# Side-chain replacements in a minibinder against a bacterial YjbQ family protein

The starting design is a helical minibinder of 66 residues, and its target is a bacterial protein of the YjbQ family.

Target sequence: MKTKTKKIEFKAEKKIEKIEFTTEKQVDFLDVTDRIEEFIESTGIKDGLVNVFSPHTTSSIIINHNEEMLKQDLMRVLYKLIPVDERYAHDMFELTNKTKSDGRSNGHSHCKVMLLGSSESIPLEDGAMLLGEKQSIFFVELDGARKRSFYVQVLGG

Starting binder: SILNGRSPEEVIELLYAGELEADKDSIYEVFQAIKEEYSALGDFNKMDELLVQAKDYAYANKIPYQ

Computed backbone of the complex, before any changes:
Amino acid sequence: MKTKTKKIEFKAEKKIEKIEFTTEKQVDFLDVTDRIEEFIESTGIKDGLVNVFSPHTTSSIIINHNEEMLKQDLMRVLYKLIPVDERYAHDMFELTNKTKSDGRSNGHSHCKVMLLGSSESIPLEDGAMLLGEKQSIFFVELDGARKRSFYVQVLGG
Amino acid sequence: SILNGRSPEEVIELLYAGELEADKDSIYEVFQAIKEEYSALGDFNKMDELLVQAKDYAYANKIPYQ
């Protein structure tokens, strides 16, 4: 297969921050909306796009409703679709190659990230993300407890 | 039964402390006890936490499980 490249240059104002923290549970839905809004305000950018990205293969970024019973339903559905106690080939690698593994049986966590995704993009207008009233941005821990980070990038003009 | 009147969480603690040993059948029993107890309570975060701990123990000790 051959490919061709065409450069189309585009310049936009941008700011990016890495937000670091430690998660406390094996699975957790951490509402990071307010922290992201704090960064957006600090940038002075009023209109554009906000990108939120998890640079981990066992954590995710999603948008959903911040309600405790719903979080339990989300965890239940994730277990039903991708059971922890299932056999994953990745876990067999961990068993047979201890010198190159982190010692965690986390194949289920990687599979869950494939389903949930690693990023969200939100329109920014007049200094505010265009989130609905019931939309929160979650950092989803799927293999905690761990030191974690995510990026917030604001693109605009 | 590896449970012997204990909760599955207590059994996991004893396994990690080296005060109990598990085999294929007993580790399967622990998995089933975790699922039964914590799904009935609706505590799926705790269920996943304990399942991961039991799975990690089995892999570290080369115990096959179903």
């Amino acid at each position: 297969m051959k490919t061709k490249t065409k450069k189309i240059e585009f310049k936009a104002e941008k700011k990016i921050e890495k937000i670091e923290f430690t998660t406390e549970k094996q699975v957790d839905f951490l509402d990071v909306t307010d922290r992201i809004e704090e960064f957006i305000e600090s940038t002075g950018i009023k209109d554009g796009l906000v990108n939120v990205f998890s640079p981990h293969t066992t954590s995710s970024i999603i948008i959903n409703h911040n309600e405790e019973m719903l979080k339990q339903d989300l965890m239940r559905v994730l277990y039903k679709l991708i059971p922890v106690d299932e056999r994953y080939a990745h876990d067999m690698f961990e068993l047979t190659n201890k010198t190159k593994s982190d010692g965690r049986s986390n194949g289920h966590s990687h599979c869950k990230v494939m389903l949930l995704g690693s990023s969200e993009s939100i329109p920014l207008e007049d200094g505010a993300m265009l989130l609905g009233e019931k939309q929160s941005i979650f950092f989803v821990e799927l293999d905690g407890a761990r030191k974690r980070s995510f990026y917030v990038q604001v693109l605009g003009g | 039964s590896i449970l012997n009147g204990r909760s599955p969480e207590e059994v996991i603690e004893l396994l990690y402390a080296g005060e109990l040993e598990a085999d294929k059948d007993s580790i399967y029993e622990v998995f089933q006890a975790i699922k039964e107890e914590y799904s009935a309570l609706g505590d799926f975060n705790k269920m996943d936490e304990l399942l991961v701990q039991a799975k990690d123990y089995a892999y570290a000790n080369k115990i096959p499980y179903q």

Every structure here is a model, and each effect on binding comes from a calculation on the interface, with no experiment behind it.

The binder sits on the target mainly through its third helix. At one end, binder F44 lies against target M75 and R76, with a backbone hydrogen bond to Q72. In the middle, binder M47 and L51 meet target Y79, and binder D48 forms a salt bridge with target K112. Farther along, binder K55 pairs with target D91, and binder D56 hydrogen-bonds to target S105. From the second helix, binder K35 reaches target D85.

All replacements are in the binder. Each candidate is compared with its parent, the best design up to that point.

## F44Y and D48E

Making F44Y and D48E together gives a predicted gain. Y44 keeps the phenylalanine's contacts with target M75 and R76 and adds Y79, although the backbone hydrogen bond to Q72 goes. E48, one methylene longer than aspartate, retains target V84 and the K112 salt bridge while also reaching V27 and Y79. Both side chains cover more of the target, so either could be responsible. This candidate becomes the parent.

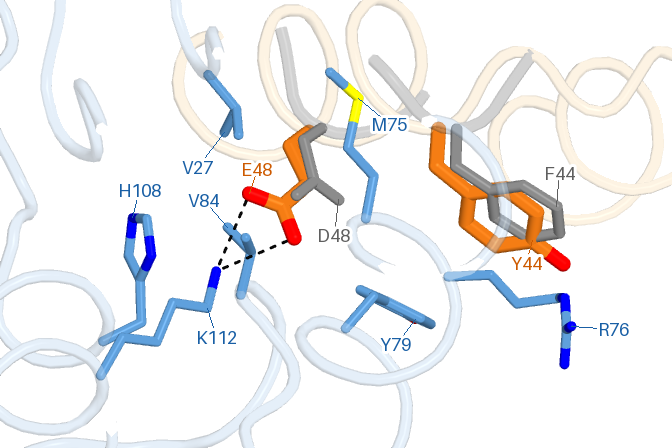
D48E and F44Y near target V27, M75, R76, Y79 and K112, with old side chains in gray, new ones in orange and target residues in blue. The close-ups each come from a single predicted structure, whose polar contacts are dashed; the description keeps to bonds found in a majority of the models.

## M47W and D56E

With M47W and D56E, computed binding goes down. Tryptophan finds only target Y79, as methionine did, and binder Y44 and E48 both lose touch with that ring. E56 keeps the hydrogen bond to the backbone of target S105 but gives up aspartate's second bond to that serine. Crowding around Y79 or the missing bond could explain the loss, and the parent stays.

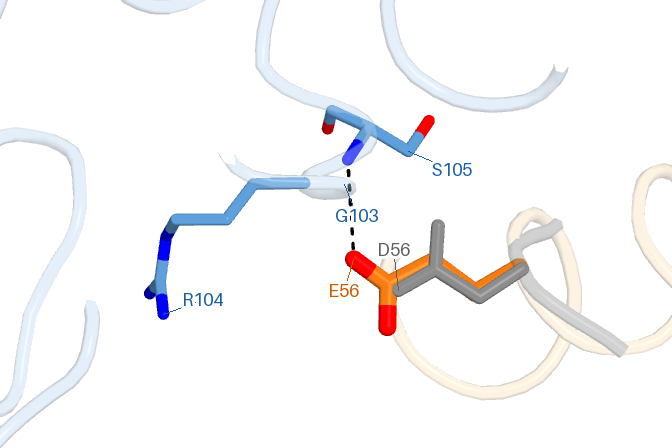
D56E beside target G103, R104 and S105.

## F31M and K55M

The pair F31M and K55M is computed to be unfavorable. Position 31, in the second helix, only grazes target D85 with either residue. The change at 55 is more substantial: lysine donates hydrogen bonds to the backbone of target V84 and E86 and forms a salt bridge with D91, while methionine merely rests against V84, D85 and S105. Binder L51 also loses target Y79 and V84. The missing amino group is the likelier cause, though this pair cannot establish that.

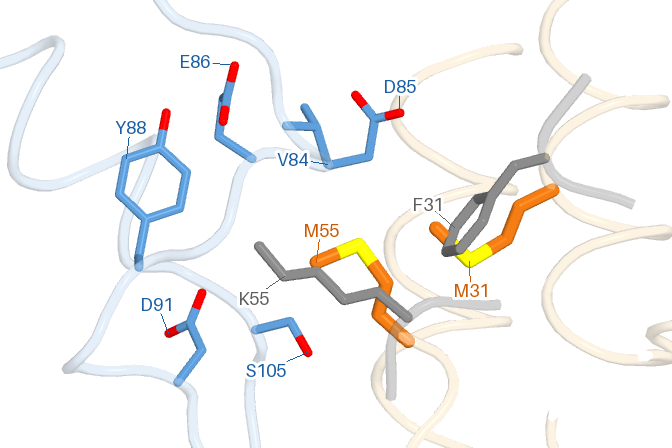
K55M and F31M with target V84, D85, E86, D91 and S105.

## E48M

Predicted affinity falls with E48M alone. Methionine preserves the contacts with target V27, Y79 and V84 and even adds M75, but it cannot form the salt bridge with K112. Extra nonpolar contact apparently does not make up for the lost charge pair.

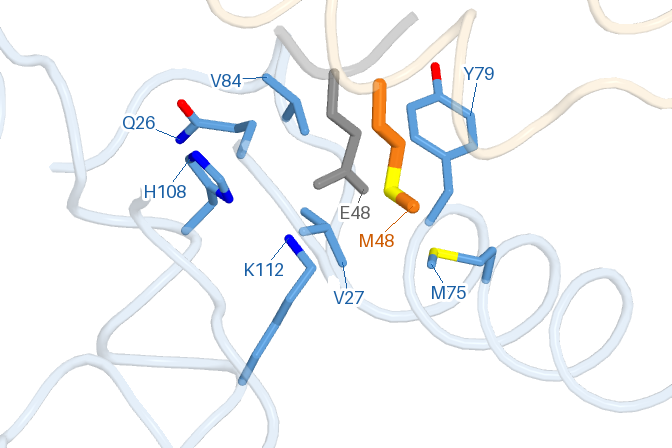
E48M among target V27, M75, Y79, V84 and K112.

## E48R

E48R brings a large predicted loss. The modelling no longer settles on a reliable placement of the binder, so there are no new contacts to read. Plausibly, a long, positive side chain fits poorly where glutamate paired with the positive target K112.

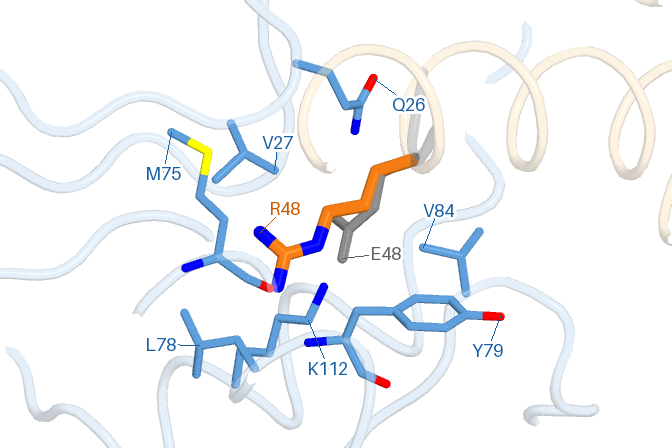
E48R laid onto the parent's pose, near target V27, Y79, V84 and K112.

## E48D

Returning to aspartate with E48D is predicted to be damaging. The charge is unchanged, but D48 touches only target V84, losing V27, Y79 and, in this model, the K112 salt bridge. Because Y44 is still present, this candidate isolates one of the first two replacements: alongside that tyrosine, glutamate is favored over aspartate, probably for its reach.

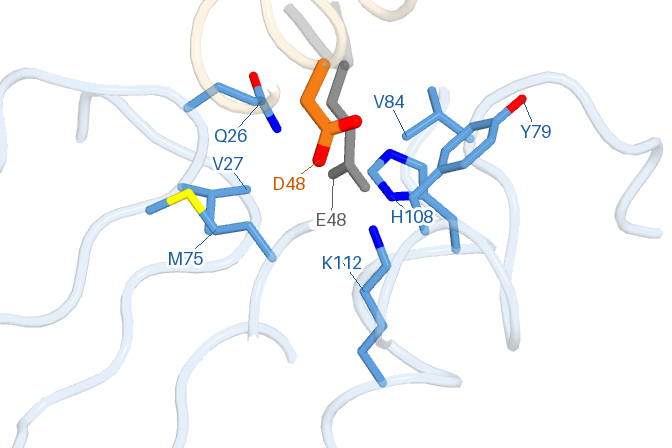
E48D with target V27, Y79, V84 and K112.

## L51V and K55V

Computed binding drops when L51V is combined with K55V. The shorter V51 touches target V84 and D85 but no longer Y79, which binder Y44 and E48 also lose. V55 lies near the target loop without lysine's hydrogen bonds or its salt bridge to D91. Two features are disturbed at once, so their shares cannot be separated.

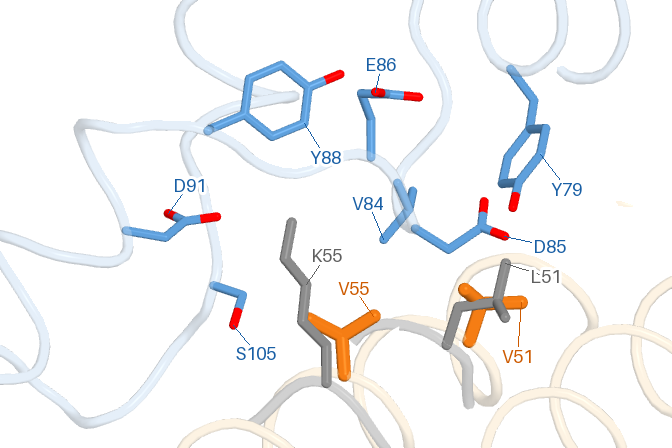
K55V and L51V beside target Y79, V84, D85, E86 and D91.

## K55S and Y59H

K55S with Y59H is computed to be unfavorable. Serine hydrogen-bonds to target S105, but it is uncharged and too short to take over lysine's bonds to V84, E86 and D91. In the parent, binder Y59 lies against target D91, M92 and L95; histidine loses M92 and adds its own hydrogen bond to S105. The new bonds to S105 seem a poor exchange for what is given up.

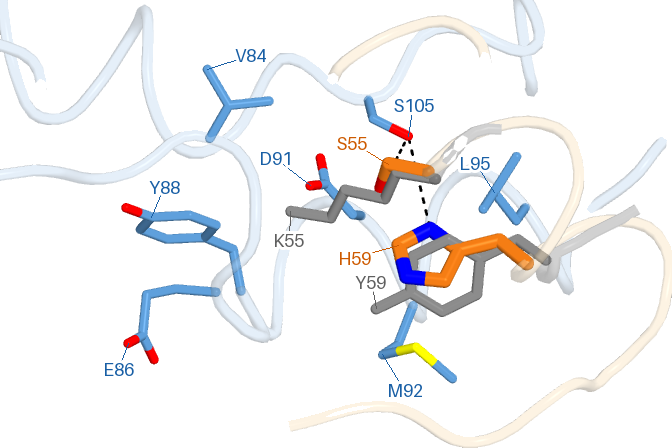
Y59H and K55S near target E86, D91, M92, L95 and S105.

## Y44A

Trimming the ring away with Y44A lowers predicted affinity. Alanine touches target Q72 and M75 and recovers the backbone hydrogen bond to Q72, but R76 and Y79 are out of reach. This suggests that covering the face of the target helix is worth more than that backbone bond.

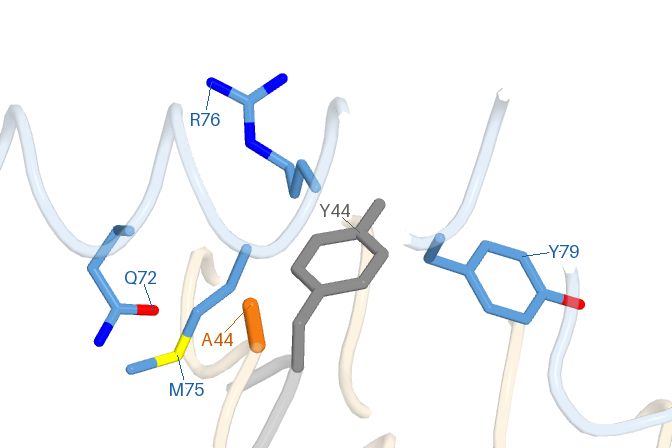
Y44A opposite target Q72, M75, R76 and Y79.

## K55L

On its own, K55L is predicted to be strongly damaging. Leucine contacts target V84 and S105, while both backbone hydrogen bonds and the D91 salt bridge disappear. With no accompanying replacement, the loss can be assigned to position 55. Backbone carbonyls and a carboxylate form a cluster of oxygens well suited to lysine's charged tip, and a hydrocarbon presumably leaves them unsatisfied.

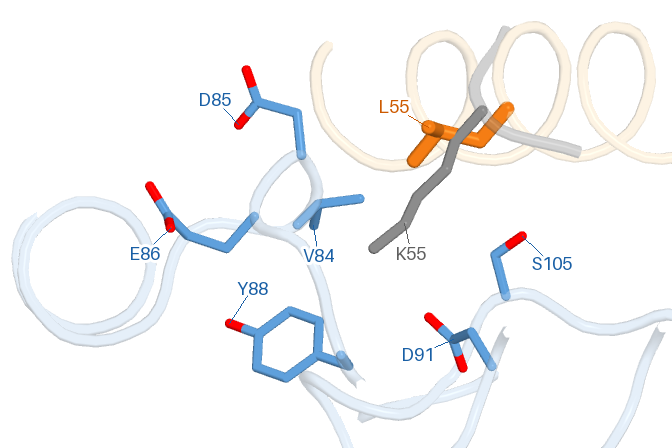
K55L with target V84, E86, D91 and S105.

## Y44D

Predicted affinity falls sharply with Y44D. An acid beside target R76 might look attractive, but aspartate only touches the arginine, without a salt bridge, and loses M75 and Y79. It fares worse than alanine, perhaps because it both removes the ring and puts a charge against a partly nonpolar surface.

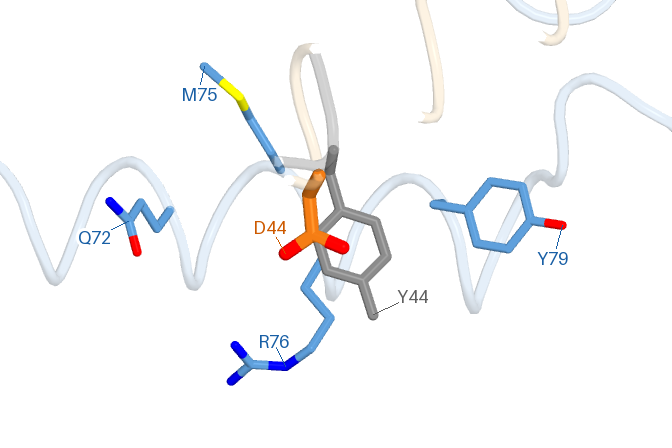
Y44D facing target M75, R76 and Y79.

## M47L and E49Y

Computed binding goes up with M47L and E49Y. The partners stay the same: position 47 lies against target Y79, and position 49 against Q26. Leucine may fit the ring more snugly, or tyrosine may offer the glutamine a broader surface, but the contacts neither explain the gain nor say which replacement supplies it. Both are carried forward in the new parent.

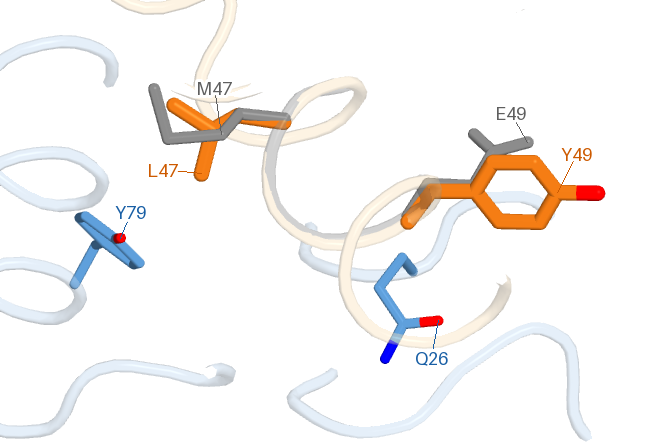
M47L and E49Y beside target Y79 and Q26.

## E48Q

E48Q is computed to be strongly unfavorable. Glutamine has nearly the shape of glutamate and still touches target Y79 and V84, but it loses V27, and the K112 salt bridge becomes a hydrogen bond. Binder N45 also loses its bond to the backbone of target Q26. The result again points to the negative charge, although the contacts do not make clear why glutamine costs more than methionine did in the earlier parent.

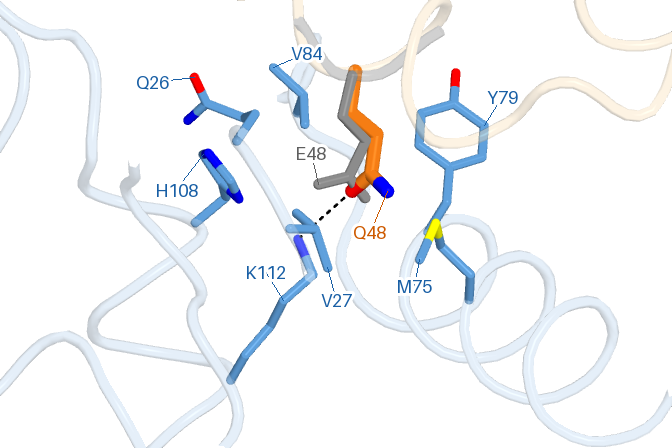
E48Q near target Q26, V27, Y79, V84 and K112.

## F31E

F31E is predicted to be advantageous. In this parent, F31 has no consistent contact with the target, and glutamate only brushes target D85, which carries the same charge. Elsewhere, binder V52 gains a contact with target V84. These small changes do not really account for the result, and the effect may be indirect. E31 is kept, making this candidate the parent.

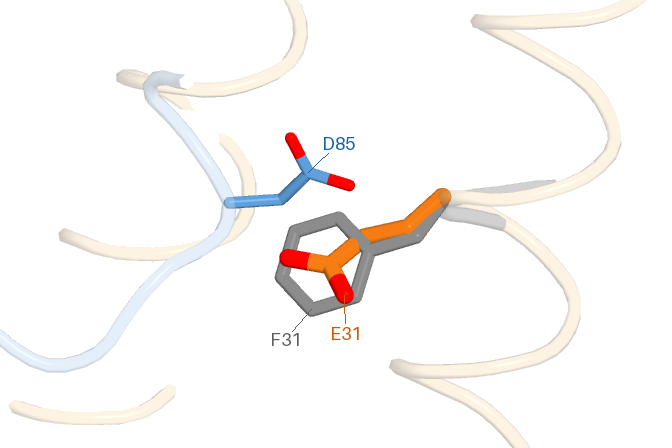
F31E near target D85.

## L51I and K55M

Combining L51I with K55M produces a large predicted loss. Isoleucine keeps target V84 and D85 but misses Y79, as valine did. Methionine again lacks lysine's bonds to V84, E86 and D91, and binder E48 loses target V27. Given K55L, position 55 probably bears much of the cost, though the branching of isoleucine close to the backbone may add to it.

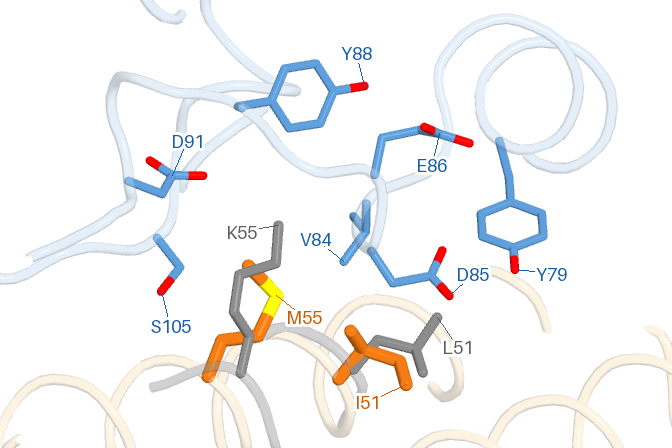
K55M and L51I with target Y79, V84, D85, E86 and D91.

## V52N and K55Y

With V52N and K55Y, computed binding drops steeply, and the model cannot place the binder with any certainty. In the parent, V52 touches target V84 and K55 holds its polar cluster. Asparagine makes the first position polar, and tyrosine puts a bulky neutral ring at the second. Either could disrupt the fit, but there are no dependable contacts to check.

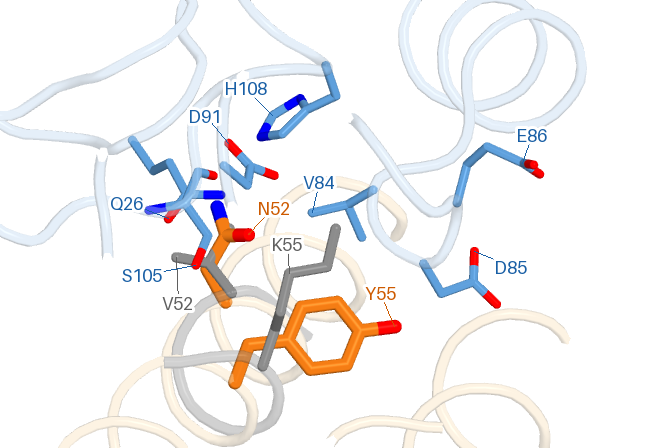
K55Y and V52N near target V84, E86, D91 and S105.

## Y44L and L47M

Y44L together with L47M is a predicted loss. L44 keeps target M75 and R76 but falls short of Y79, while M47 touches Y79 just as leucine did. Binder V52 loses target V84, and binder E31 now sits close to the like-charged target D85. The result fits a preference for tyrosine at 44, though undoing M47L may contribute. The parent is retained.

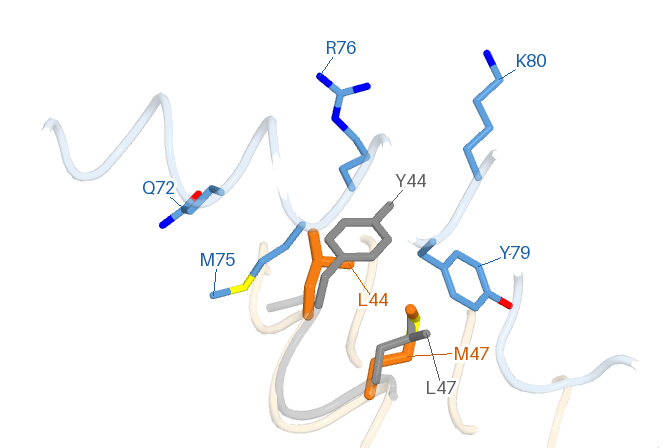
Y44L and L47M along target M75, R76 and Y79.

## L51Y and D56G

L51Y plus D56G is predicted to be highly damaging. Despite its size, Y51 contacts only target V84 and D85 and loses Y79, while binder E48 loses V27 and Y79. Glycine gives up both hydrogen bonds to target S105, barely reaches G103, and tends to destabilize helices. Either replacement could be costly, and neither is kept.

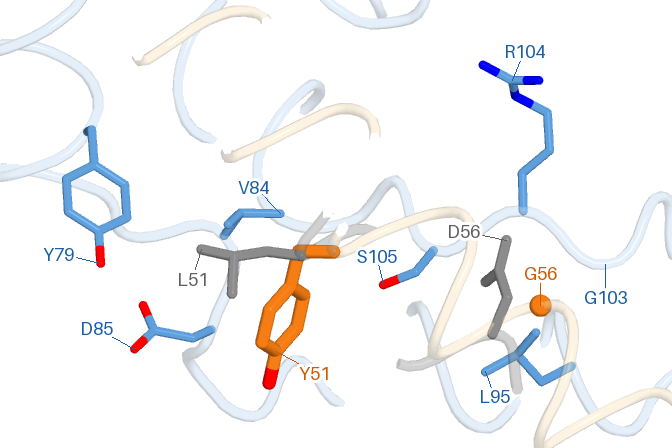
L51Y and D56G near target Y79, V84, D85, G103 and S105.

## The resulting design

The best design overall is the F31E candidate, which carries F31E, F44Y, M47L, D48E and E49Y. Its predicted binding is far better than that of the start, and its interface is modelled with confidence.

Final binder: SILNGRSPEEVIELLYAGELEADKDSIYEVEQAIKEEYSALGDYNKLEYLLVQAKDYAYANKIPYQ

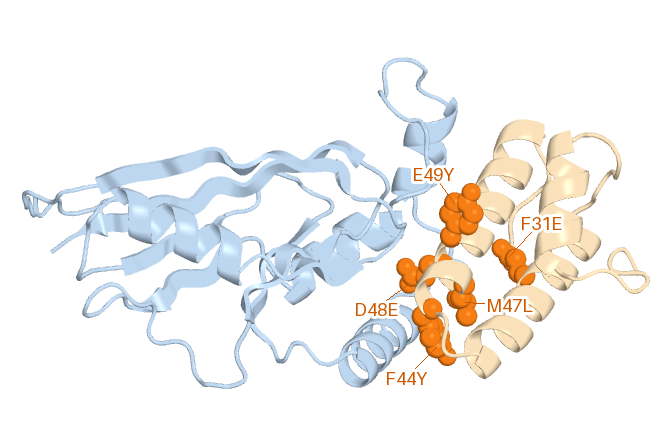
The whole complex, with the target in pale blue, the binder in pale orange and side chains that differ from the start as orange spheres.

## What this target wants

The predictions favor a helix with two charged anchors. Binder position 48 wants glutamate, with the charge to pair with target K112 and the length to lie across V27, Y79 and V84. Position 55 wants lysine, bonding to target D91 and the backbone of V84 and E86. Every candidate that removes either anchor has lower predicted affinity.

Around the anchors, the models favor close packing on target Y79. Binder Y44 spans target M75, R76 and Y79, with leucines at 47 and 51 beside it. Binder D56, bonded to target S105, and Y59, against M92 and L95, hold the far end. Changes at 47, 51, 56 and 59 come only in pairs, so those preferences are less certain. Y49 and E31 accompany predicted gains without a clear structural reason, while the binder's K35 salt bridge to target D85 and N45 bonds to the Q26 and V27 backbone are present but untested.

The calculations argue against a shorter, neutral or positive residue at 48, an uncharged one at 55, and a small or acidic one at 44. Extra bulk at 47 or 51 also appears only in candidates whose computed binding goes down.